# Side-chain swaps in a nanobody designed against OsmC

The target is osmotically inducible protein OsmC from the Bacteroidota/Chlorobiota group, possibly a single domain of it: MGNGEAFSPTDLFATSLGICGITTIAIKMKDMDINFDNTAVRVEKHMTTDLPRKVAKVIVEYTFAQRINELYRDTIRKIAESCPVALSISPEVEKVYIYNFPDQLPLRFDFEIISPLSASTFI

The starting binder is a 114-residue nanobody (VHH): QVQLVESGGGLVQVGGSLRLSCVVSGSTFSDYIAGWYRQAPGKRREMVADILSDGLAIYAGSVKGRFTISRDNAKKTSYLQMNNVKPEDTGVYYCRLVKGKKYWGQGTQVTVSS

A model of the two together, with the target as the first chain:
């Protein structure tokens, strides 16, 4: 582990959880007039502090680029948290999900000053 | 070619139950989102429930806990089980299918009487 912060296999493991969730949402809800484009996905990986060394916790944070009607939000959470990767990893790995649903569309602000949001990803 | 035929509407007493059916022809049905919408006189058509192709259901807040949407892909049929009905549930109920394009049924009247 140098100062360069190499992208490790456990980084890929954690990233796979985040990507799986938003991909599954987009696939299952593609015909519901909801636009998931430009959803930002942030993933934090936390390793065990004691032996054996393994992933202890993954925090997945989604920031949606569009306002999403409140009645879809529980289904969105349910789909993300039961995506194939979430169901396949060890139950000893703590999964923490954070969902940021904008009340307003920040796109005008973002349009004027933004670098591309992450992971426009992904479907 | 895609045709949706609703049935099961009618008069029901407050607190009672009613089951609506929507039979679909001219499609595979199984890969569509199926839904039930309603319109009371003088109001806009509103979503009541949607069911995704894999069976996950979404409900309007006003019907959650009282209504259940389900689907039988073998019979190409969606159902809306309406329990504990209230006067505000009165309206014309439309089934809907979506896969890119939206298809609507003709509607079936539900009237809740006291």
């Amino acid at each position: 582990m140098g100062n360069g912060e190499a992208f490790s296999p456990t980084d890929l493991f954690a990233t796979s959880l985040g990507i799986c969730g938003i991909t599954t949402i987009a696939i299952k809800m593609k015909d519901m007039d909801i636009n998931f484009d430009n959803t930002a996905v942030r993933v934090e990986k936390h390793m065990t502090t004691d032996l054996p060394r393994k992933v202890a916790k993954v925090i997945v944070e989604y920031t949606f680029a569009q306002r999403i009607n409140e009645l879809y939000r529980d289904t969105i959470r349910k789909i993300a948290e039961s995506c194939p990767v979430a169901l396949s990893i060890s139950p000893e790995v703590e999964k923490v999900y954070i969902y940021n649903f904008p009340d307003q569309l920040p796109l005008r602000f973002d349009f004027e000053i933004i670098s591309p949001l992450s992971a426009s990803t992904f479907i | 070619q895609v045709q949706l035929v609703e049935s099961g509407g009618g008069l029901v007493q407050v607190g009672g139950s009613l089951r609506l059916s929507c039979v679909v022809s001219g499609s595979t049905f199984s890969d569509y989102i199926a839904g039930w919408y309603r319109q009371a006189p003088g109001k806009r058509r509103e979503m009541v429930a949607d069911i995704l192709s894999d069976g996950l259901a979404i409900y309007a807040g006003s019907v959650k806990g009282r209504f259940t949407i389900s689907r039988d892909n073998a019979k190409k049929t969606s159902y809306l089980q309406m329990n504990n009905v209230k006067p505000e549930d009165t309206g014309v109920y439309y089934c809907r299918l979506v896969k890119g394009k939206k298809y609507w049924g003709q509607g079936t009247q539900v009237t809740v009487s006291s």

The site has two parts. In one, the target's helical K28 and M29 lead into a loop of K30, D31, M32 and D33. The other is a helical stretch bearing L71, Y72, T75 and I79. The nanobody meets the loop with all three CDRs, and the helical stretch mainly with CDR2. Numbering is sequential along each chain and follows no antibody scheme.

All structures and binding changes here are computed predictions, not measurements. Each step is made from, and compared with, the parent sequence, meaning the best design up to that point.

## The surface around target M32

Step 1 is I33M+L52Y. Binder I33, in CDR1, rests against target D31 and M32, and L52, in CDR2, meets the same methionine. Predicted binding is much weaker, and the variant cannot be placed reliably on the target. A longer chain and a bulky ring may crowd M32, though their effects cannot be separated.

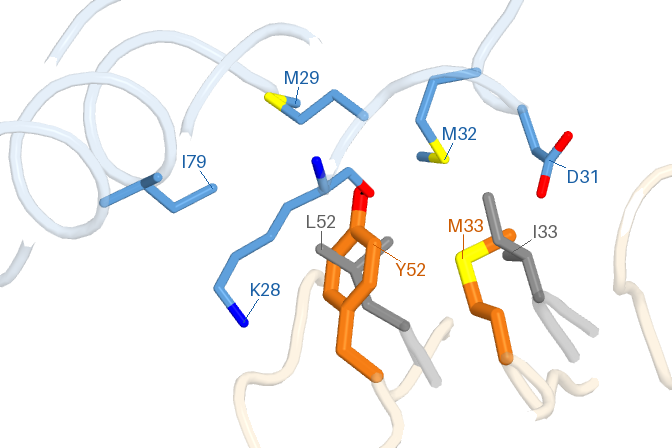
Binder swaps I33M and L52Y near target K28, D31 and M32, with old side chains gray, new ones orange and target residues blue. These views use one predicted model apiece and draw its polar contacts as dashes; some don't hold up in repeat predictions, and the text doesn't count them.

Step 2 combines D54E+I58S+V98R. In CDR2, D54 forms a salt bridge with target K28, while I58 lies against M32, L71, Y72 and T75. V98, in CDR3, touches D31. The result is a large predicted loss, with no dependable model of the complex. Serine removes most of the nonpolar bulk at 58, but either longer charged side chain could also contribute.

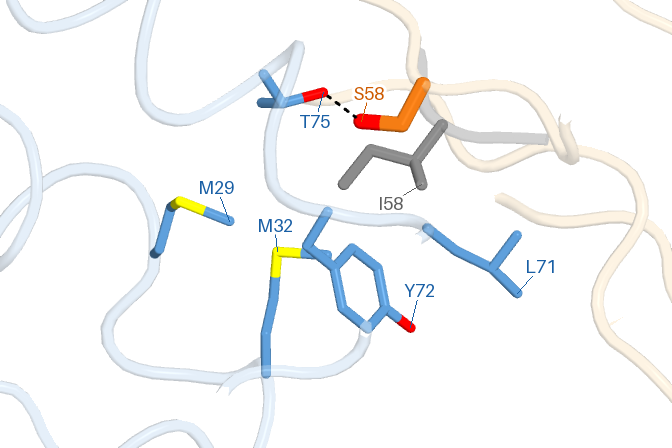
Binder I58S beside target M32, L71, Y72 and T75.

Step 3 makes L52F+Y59P+V98P. Binder L52 contacts target M32, Y59 in CDR2 only grazes L71, and V98 sits against D31. This variant is predicted to bind far worse, and its placement is uncertain. Proline restricts the backbone and removes an amide hydrogen, so the prolines might distort the binding surface, whatever the ring at 52 does.

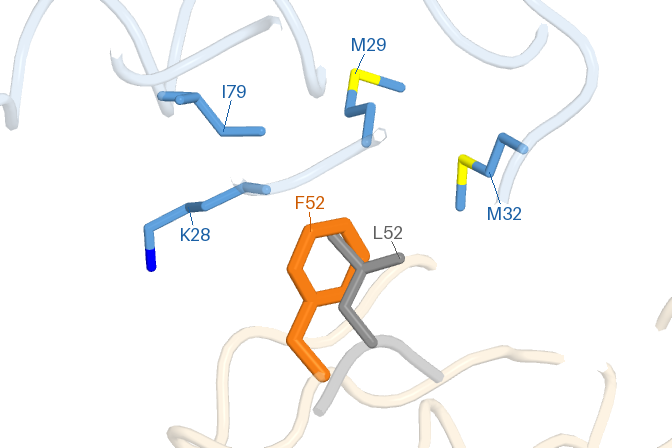
Binder L52F near target K28, M29, M32 and I79.

## CDR3 and the charged contacts

Step 4 is V98N alone, replacing the binder valine that leans on target D31. Predicted binding is essentially unchanged, so the parent sequence stays. N98 hydrogen-bonds to the backbone of D31, a polar contact that apparently compensates for the lost packing.

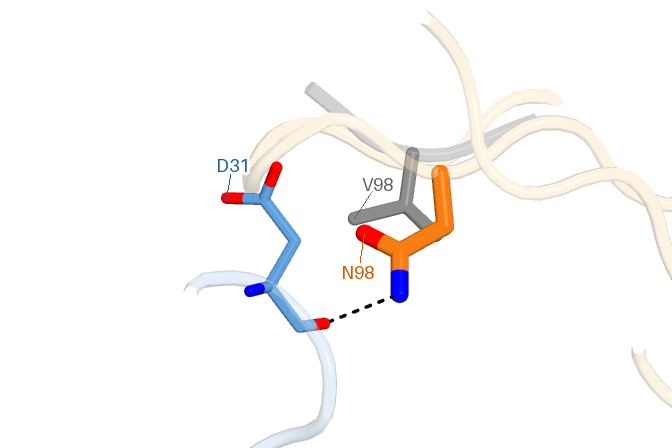
Binder V98N next to target D31.

Step 5 pairs I58V+K102N. Binder I58 spans target M32, L71, Y72 and T75, and K102 in CDR3 forms a salt bridge with D33. The pair gives a predicted loss. V58 keeps the helical contacts but no longer reaches M32, and N102 finds no lasting partner. A new hydrogen bond from the binder's A57 backbone to target T75 seems insufficient to offset these changes.

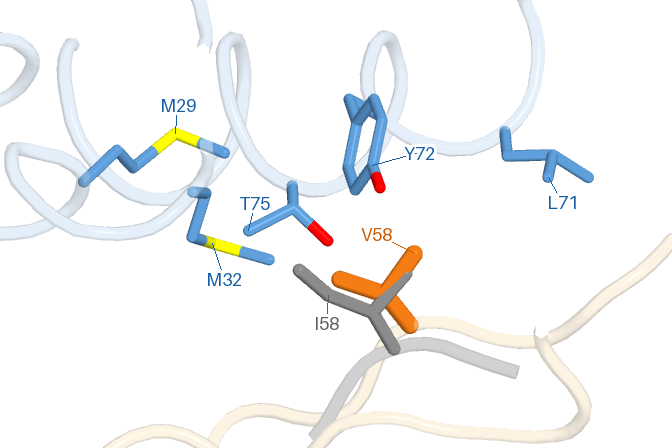
Binder I58V among target M32, L71, Y72 and T75.

Step 6 takes V98R by itself, again exchanging the binder valine beside target D31. Predicted binding is weaker, and no trustworthy arrangement emerges. A positive charge might seem suited to this acidic loop, but arginine's broad guanidinium group may be hard to accommodate here.

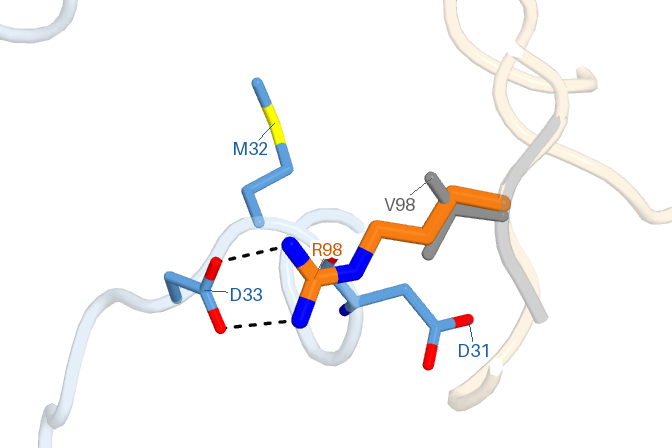
Binder V98R near target D31, M32 and D33.

Step 7, D54S, replaces the binder aspartate that lies against target K28 and pairs with its charge. The variant is predicted to bind worse and has no well-defined position on the target. Serine cannot form a salt bridge, so this single swap suggests that the aspartate helps anchor CDR2.

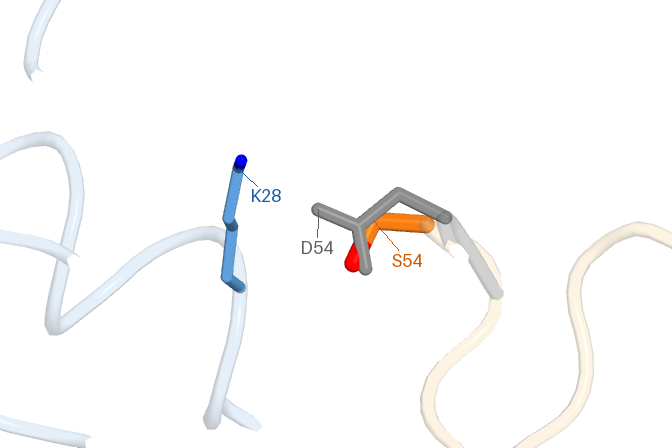
Binder D54S and target K28, with the variant overlaid on the parent's pose.

Step 8 joins D54T+I58T+K102D. The old binder residues supply salt bridges to target K28 and D33 and, from position 58, packing against M32, L71, Y72 and T75. A large predicted loss follows, with the docking left unresolved. Neither charge pair can survive, and D102 may repel D33. These changes obscure whatever threonine does at 58.

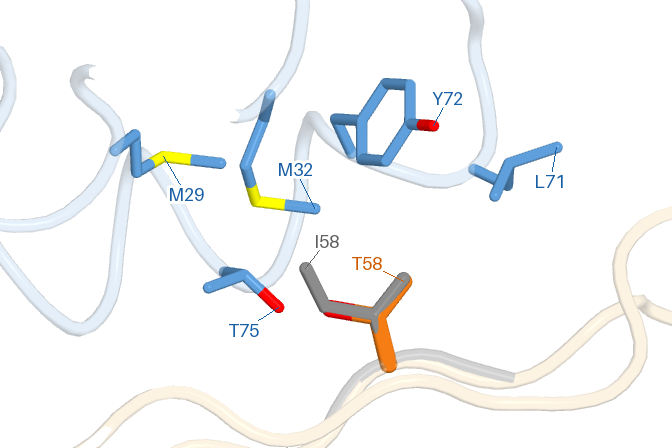
Binder I58T with target M32, L71, Y72 and T75, overlaid on the parent's pose.

## Nonpolar side chains of CDR1 and CDR2

Step 9 is L56R+K102Y. Binder L56, in CDR2, rests on target I79, and K102 pairs with D33. Predicted binding is far weaker, and the model offers no firm placement. Arginine would bring positive charge to a nonpolar contact near target K28 and K78, while tyrosine cannot keep the salt bridge. Either could matter.

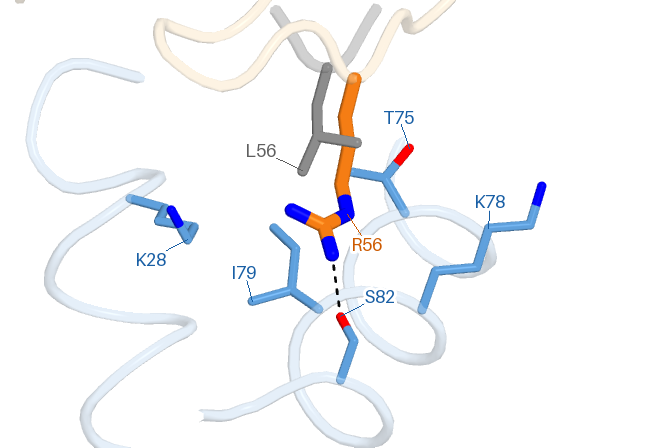
Binder L56R near target K28, K78 and I79.

Step 10 makes only I58D, at the binder position touching target M32, L71, Y72 and T75. This swap alone brings a large predicted loss and leaves the complex ill-defined. A carboxylate in this mostly nonpolar patch would probably shed water without finding a countercharge.

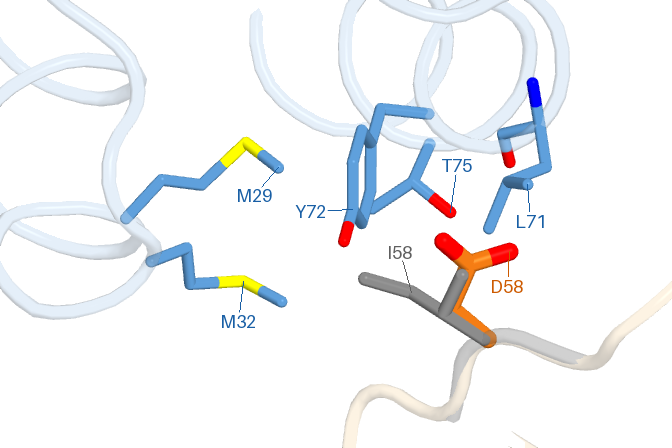
Binder I58D beside target M32, L71, Y72 and T75, overlaid on the parent's pose.

Step 11, I33N, changes the CDR1 isoleucine lying against target D31 and M32. The variant is predicted to bind worse. N33 only brushes those residues, and binder I58 also loses contact with M32 and L71. A nonpolar side chain at 33 thus appears to help seat the wider interface.

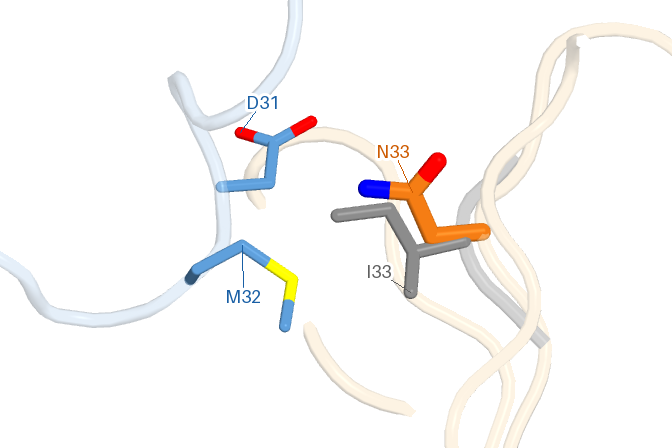
Binder I33N next to target D31 and M32.

Step 12 combines I33V+L56I+V98K. Binder I33 touches target D31 and M32, L56 touches I79, and V98 touches D31. Predicted binding holds about level, and the swaps are not kept. V33 and I56 preserve their predecessors' contacts, while K98 lies against D33 and forms a salt bridge with it. Binder I58 slips away from M32 and L71, so gains and losses may cancel.

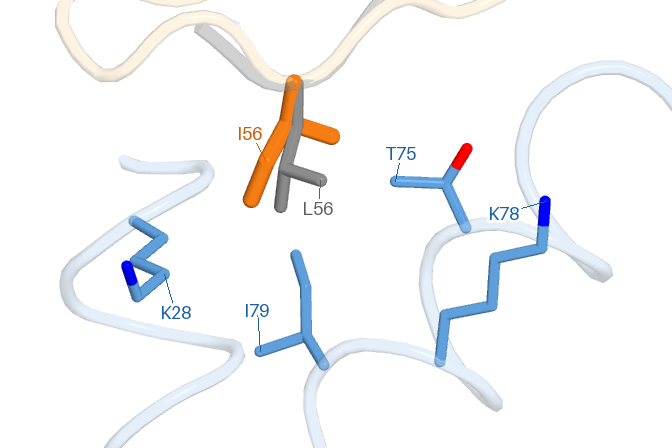
Binder L56I near target K28, T75, K78 and I79.

## The target loop from K30 to D33

Step 13 is I33L+S53R. Binder I33 sits against target D31 and M32, whereas S53, in CDR2, has no consistent contact. Predicted binding is stronger, and this variant becomes the parent sequence. L33 keeps the same partners, and R53 forms a salt bridge with D31 and a hydrogen bond to the K30 backbone. Arginine's reach and charge are the likely source of the gain, although the swaps are not tested apart.

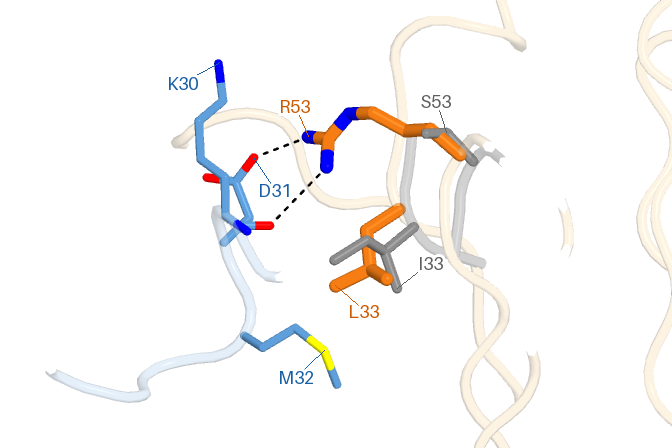
Binder I33L and S53R with target K30, D31 and M32.

Step 14 makes V98K+K102E in the new parent, where binder V98 touches target D31 and K102 pairs with D33. There is no appreciable predicted change, and the parent sequence stands. E102 makes no persistent contact, but K98 takes over the D33 salt bridge while still touching D31. The lysine can apparently be supplied from either CDR3 position.

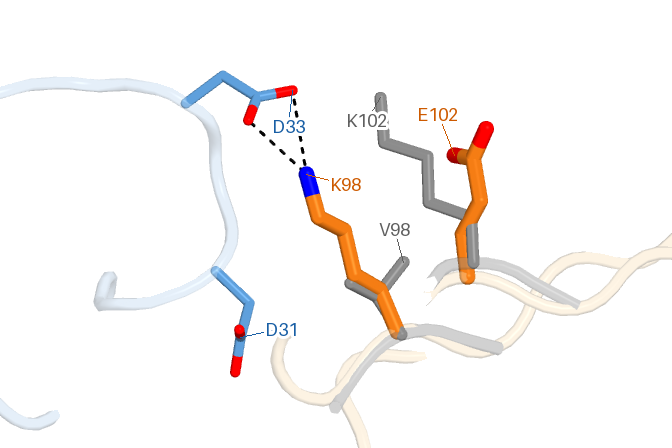
Binder V98K and K102E beside target D31 and D33.

Step 15 joins L33I+A57P+V98N. Binder L33 contacts target D31 and M32, A57 in CDR2 just skims T75, and V98 meets D31. Together the swaps give a predicted gain, and all are carried forward. The restored I33 keeps both contacts, the P57 backbone hydrogen-bonds to T75, and N98 bonds to the D31 backbone. Binder framework residue K64 gains a salt bridge with target D74, while I58 loses M32. Since V98N alone was neutral earlier, proline's stiffening of CDR2 is a plausible contributor, but no variant isolates it.

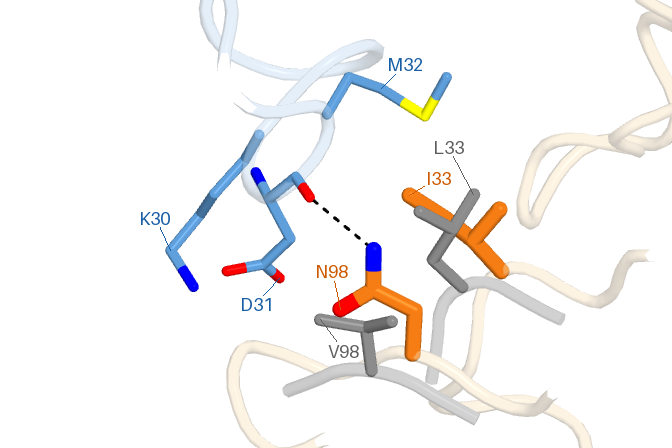
Binder L33I and V98N near target K30, D31 and M32.

## Across the helices and the loop

Step 16 is L52V+D54L+L56F, all in CDR2. In this parent, L52 touches target K28 and M32, D54 pairs with K28, and L56 rests on I79. The variant is predicted to bind much worse, and no credible complex results. Leucine at 54 removes the charge partner of K28, which echoes D54S, and the resized neighbors may also fit poorly.

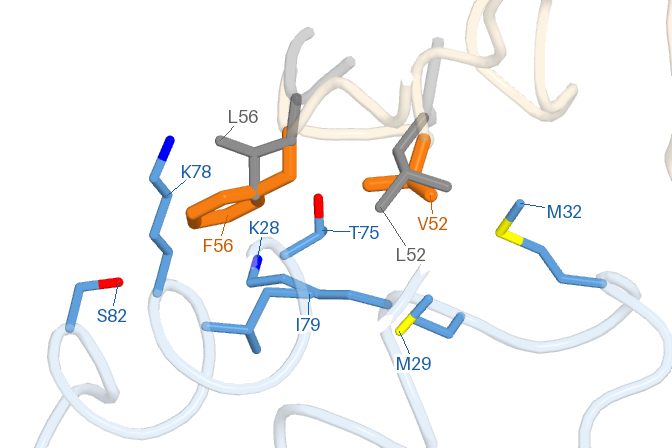
Binder L52V and L56F near target K28, M32 and I79.

Step 17 makes I58T alone, replacing a binder isoleucine that now contacts only target Y72 and T75. Predicted binding is stronger, and the variant becomes the parent sequence. T58 lies against L71 and Y72 and hydrogen-bonds to T75, although the P57 backbone bond to T75 disappears. Binder D50 gains packing and a hydrogen bond with Y72, and L56 now touches T75. Threonine probably suits this spot because it keeps a branched shape and a methyl group while adding an uncharged hydroxyl. The same swap was part of the large predicted loss in step 8, so its companions or the earlier parent likely explain that result.

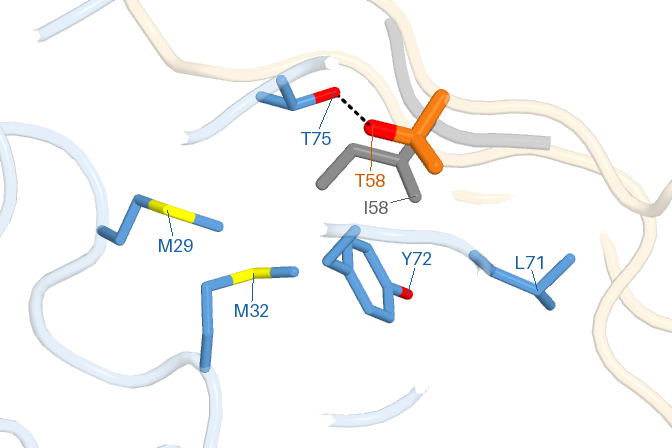
Binder I58T among target M32, L71, Y72 and T75.

Step 18 pairs I33E+N98S. Binder I33 now rests on target M32, and N98 hydrogen-bonds to the D31 backbone. The predicted loss is large, and the binding geometry becomes uncertain. Glutamate would place a negative charge against methionine and near acidic D31, while serine may be too short to keep the hydrogen bond. Their shares are unknown.

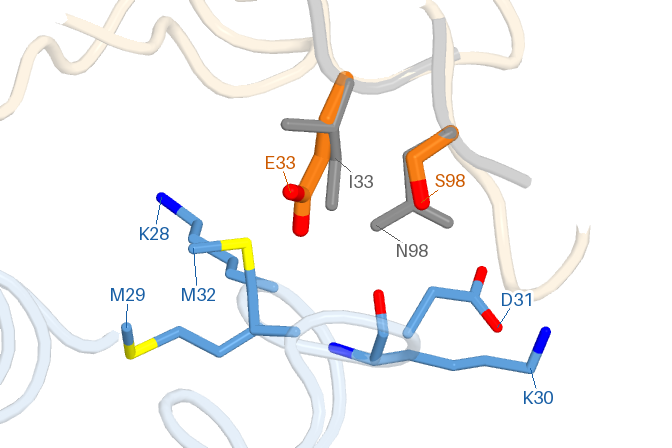
Binder I33E and N98S near target D31 and M32, overlaid on the parent's pose.

## The resulting interface

The best design comes from step 17 and carries S53R+A57P+I58T+V98N relative to the start. It is predicted to bind far better than the starting nanobody, and its interface is modelled with confidence.

Its sequence is: QVQLVESGGGLVQVGGSLRLSCVVSGSTFSDYIAGWYRQAPGKRREMVADILRDGLPTYAGSVKGRFTISRDNAKKTSYLQMNNVKPEDTGVYYCRLNKGKKYWGQGTQVTVSS

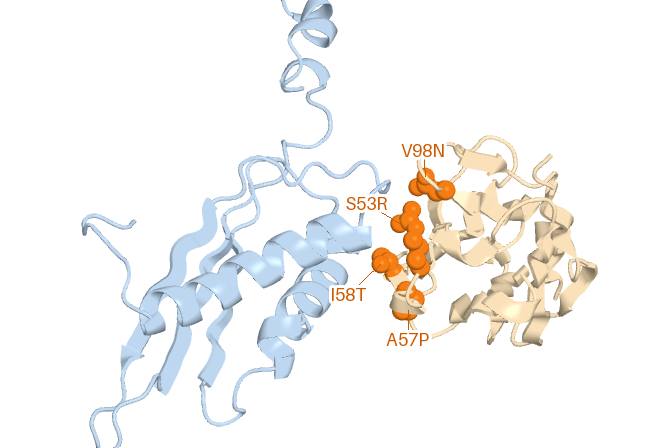
The whole final complex, with the target pale blue, the binder pale orange and side chains that differ from the start as orange spheres.

The predictions favor a nonpolar center ringed by matched charges. Target M32 suits aliphatic side chains at binder positions 33 and 52. Isoleucine, leucine and valine all appear tolerated at 33, while leucine at 52 is changed only in combinations predicted to bind worse. Target I79 takes leucine or isoleucine at 56. Along L71, Y72 and T75, the favored arrangement is threonine at 58 after proline at 57, with M47 and D50 supporting the contact.

Around this center, the predictions favor binder D54 opposite target K28, R53 opposite D31, and a CDR3 lysine opposite D33, with K64 reaching D74. N98 and the G100 backbone add hydrogen bonds to D31, although asparagine alone brings no predicted gain over valine.

Single swaps argue against aspartate at 58, asparagine at 33, arginine at 98 and serine at 54. Less directly, the combined swaps caution against aromatic rings at 52 or 56, a charge at 33 or 56, and removing the lysine that meets target D33 without supplying another.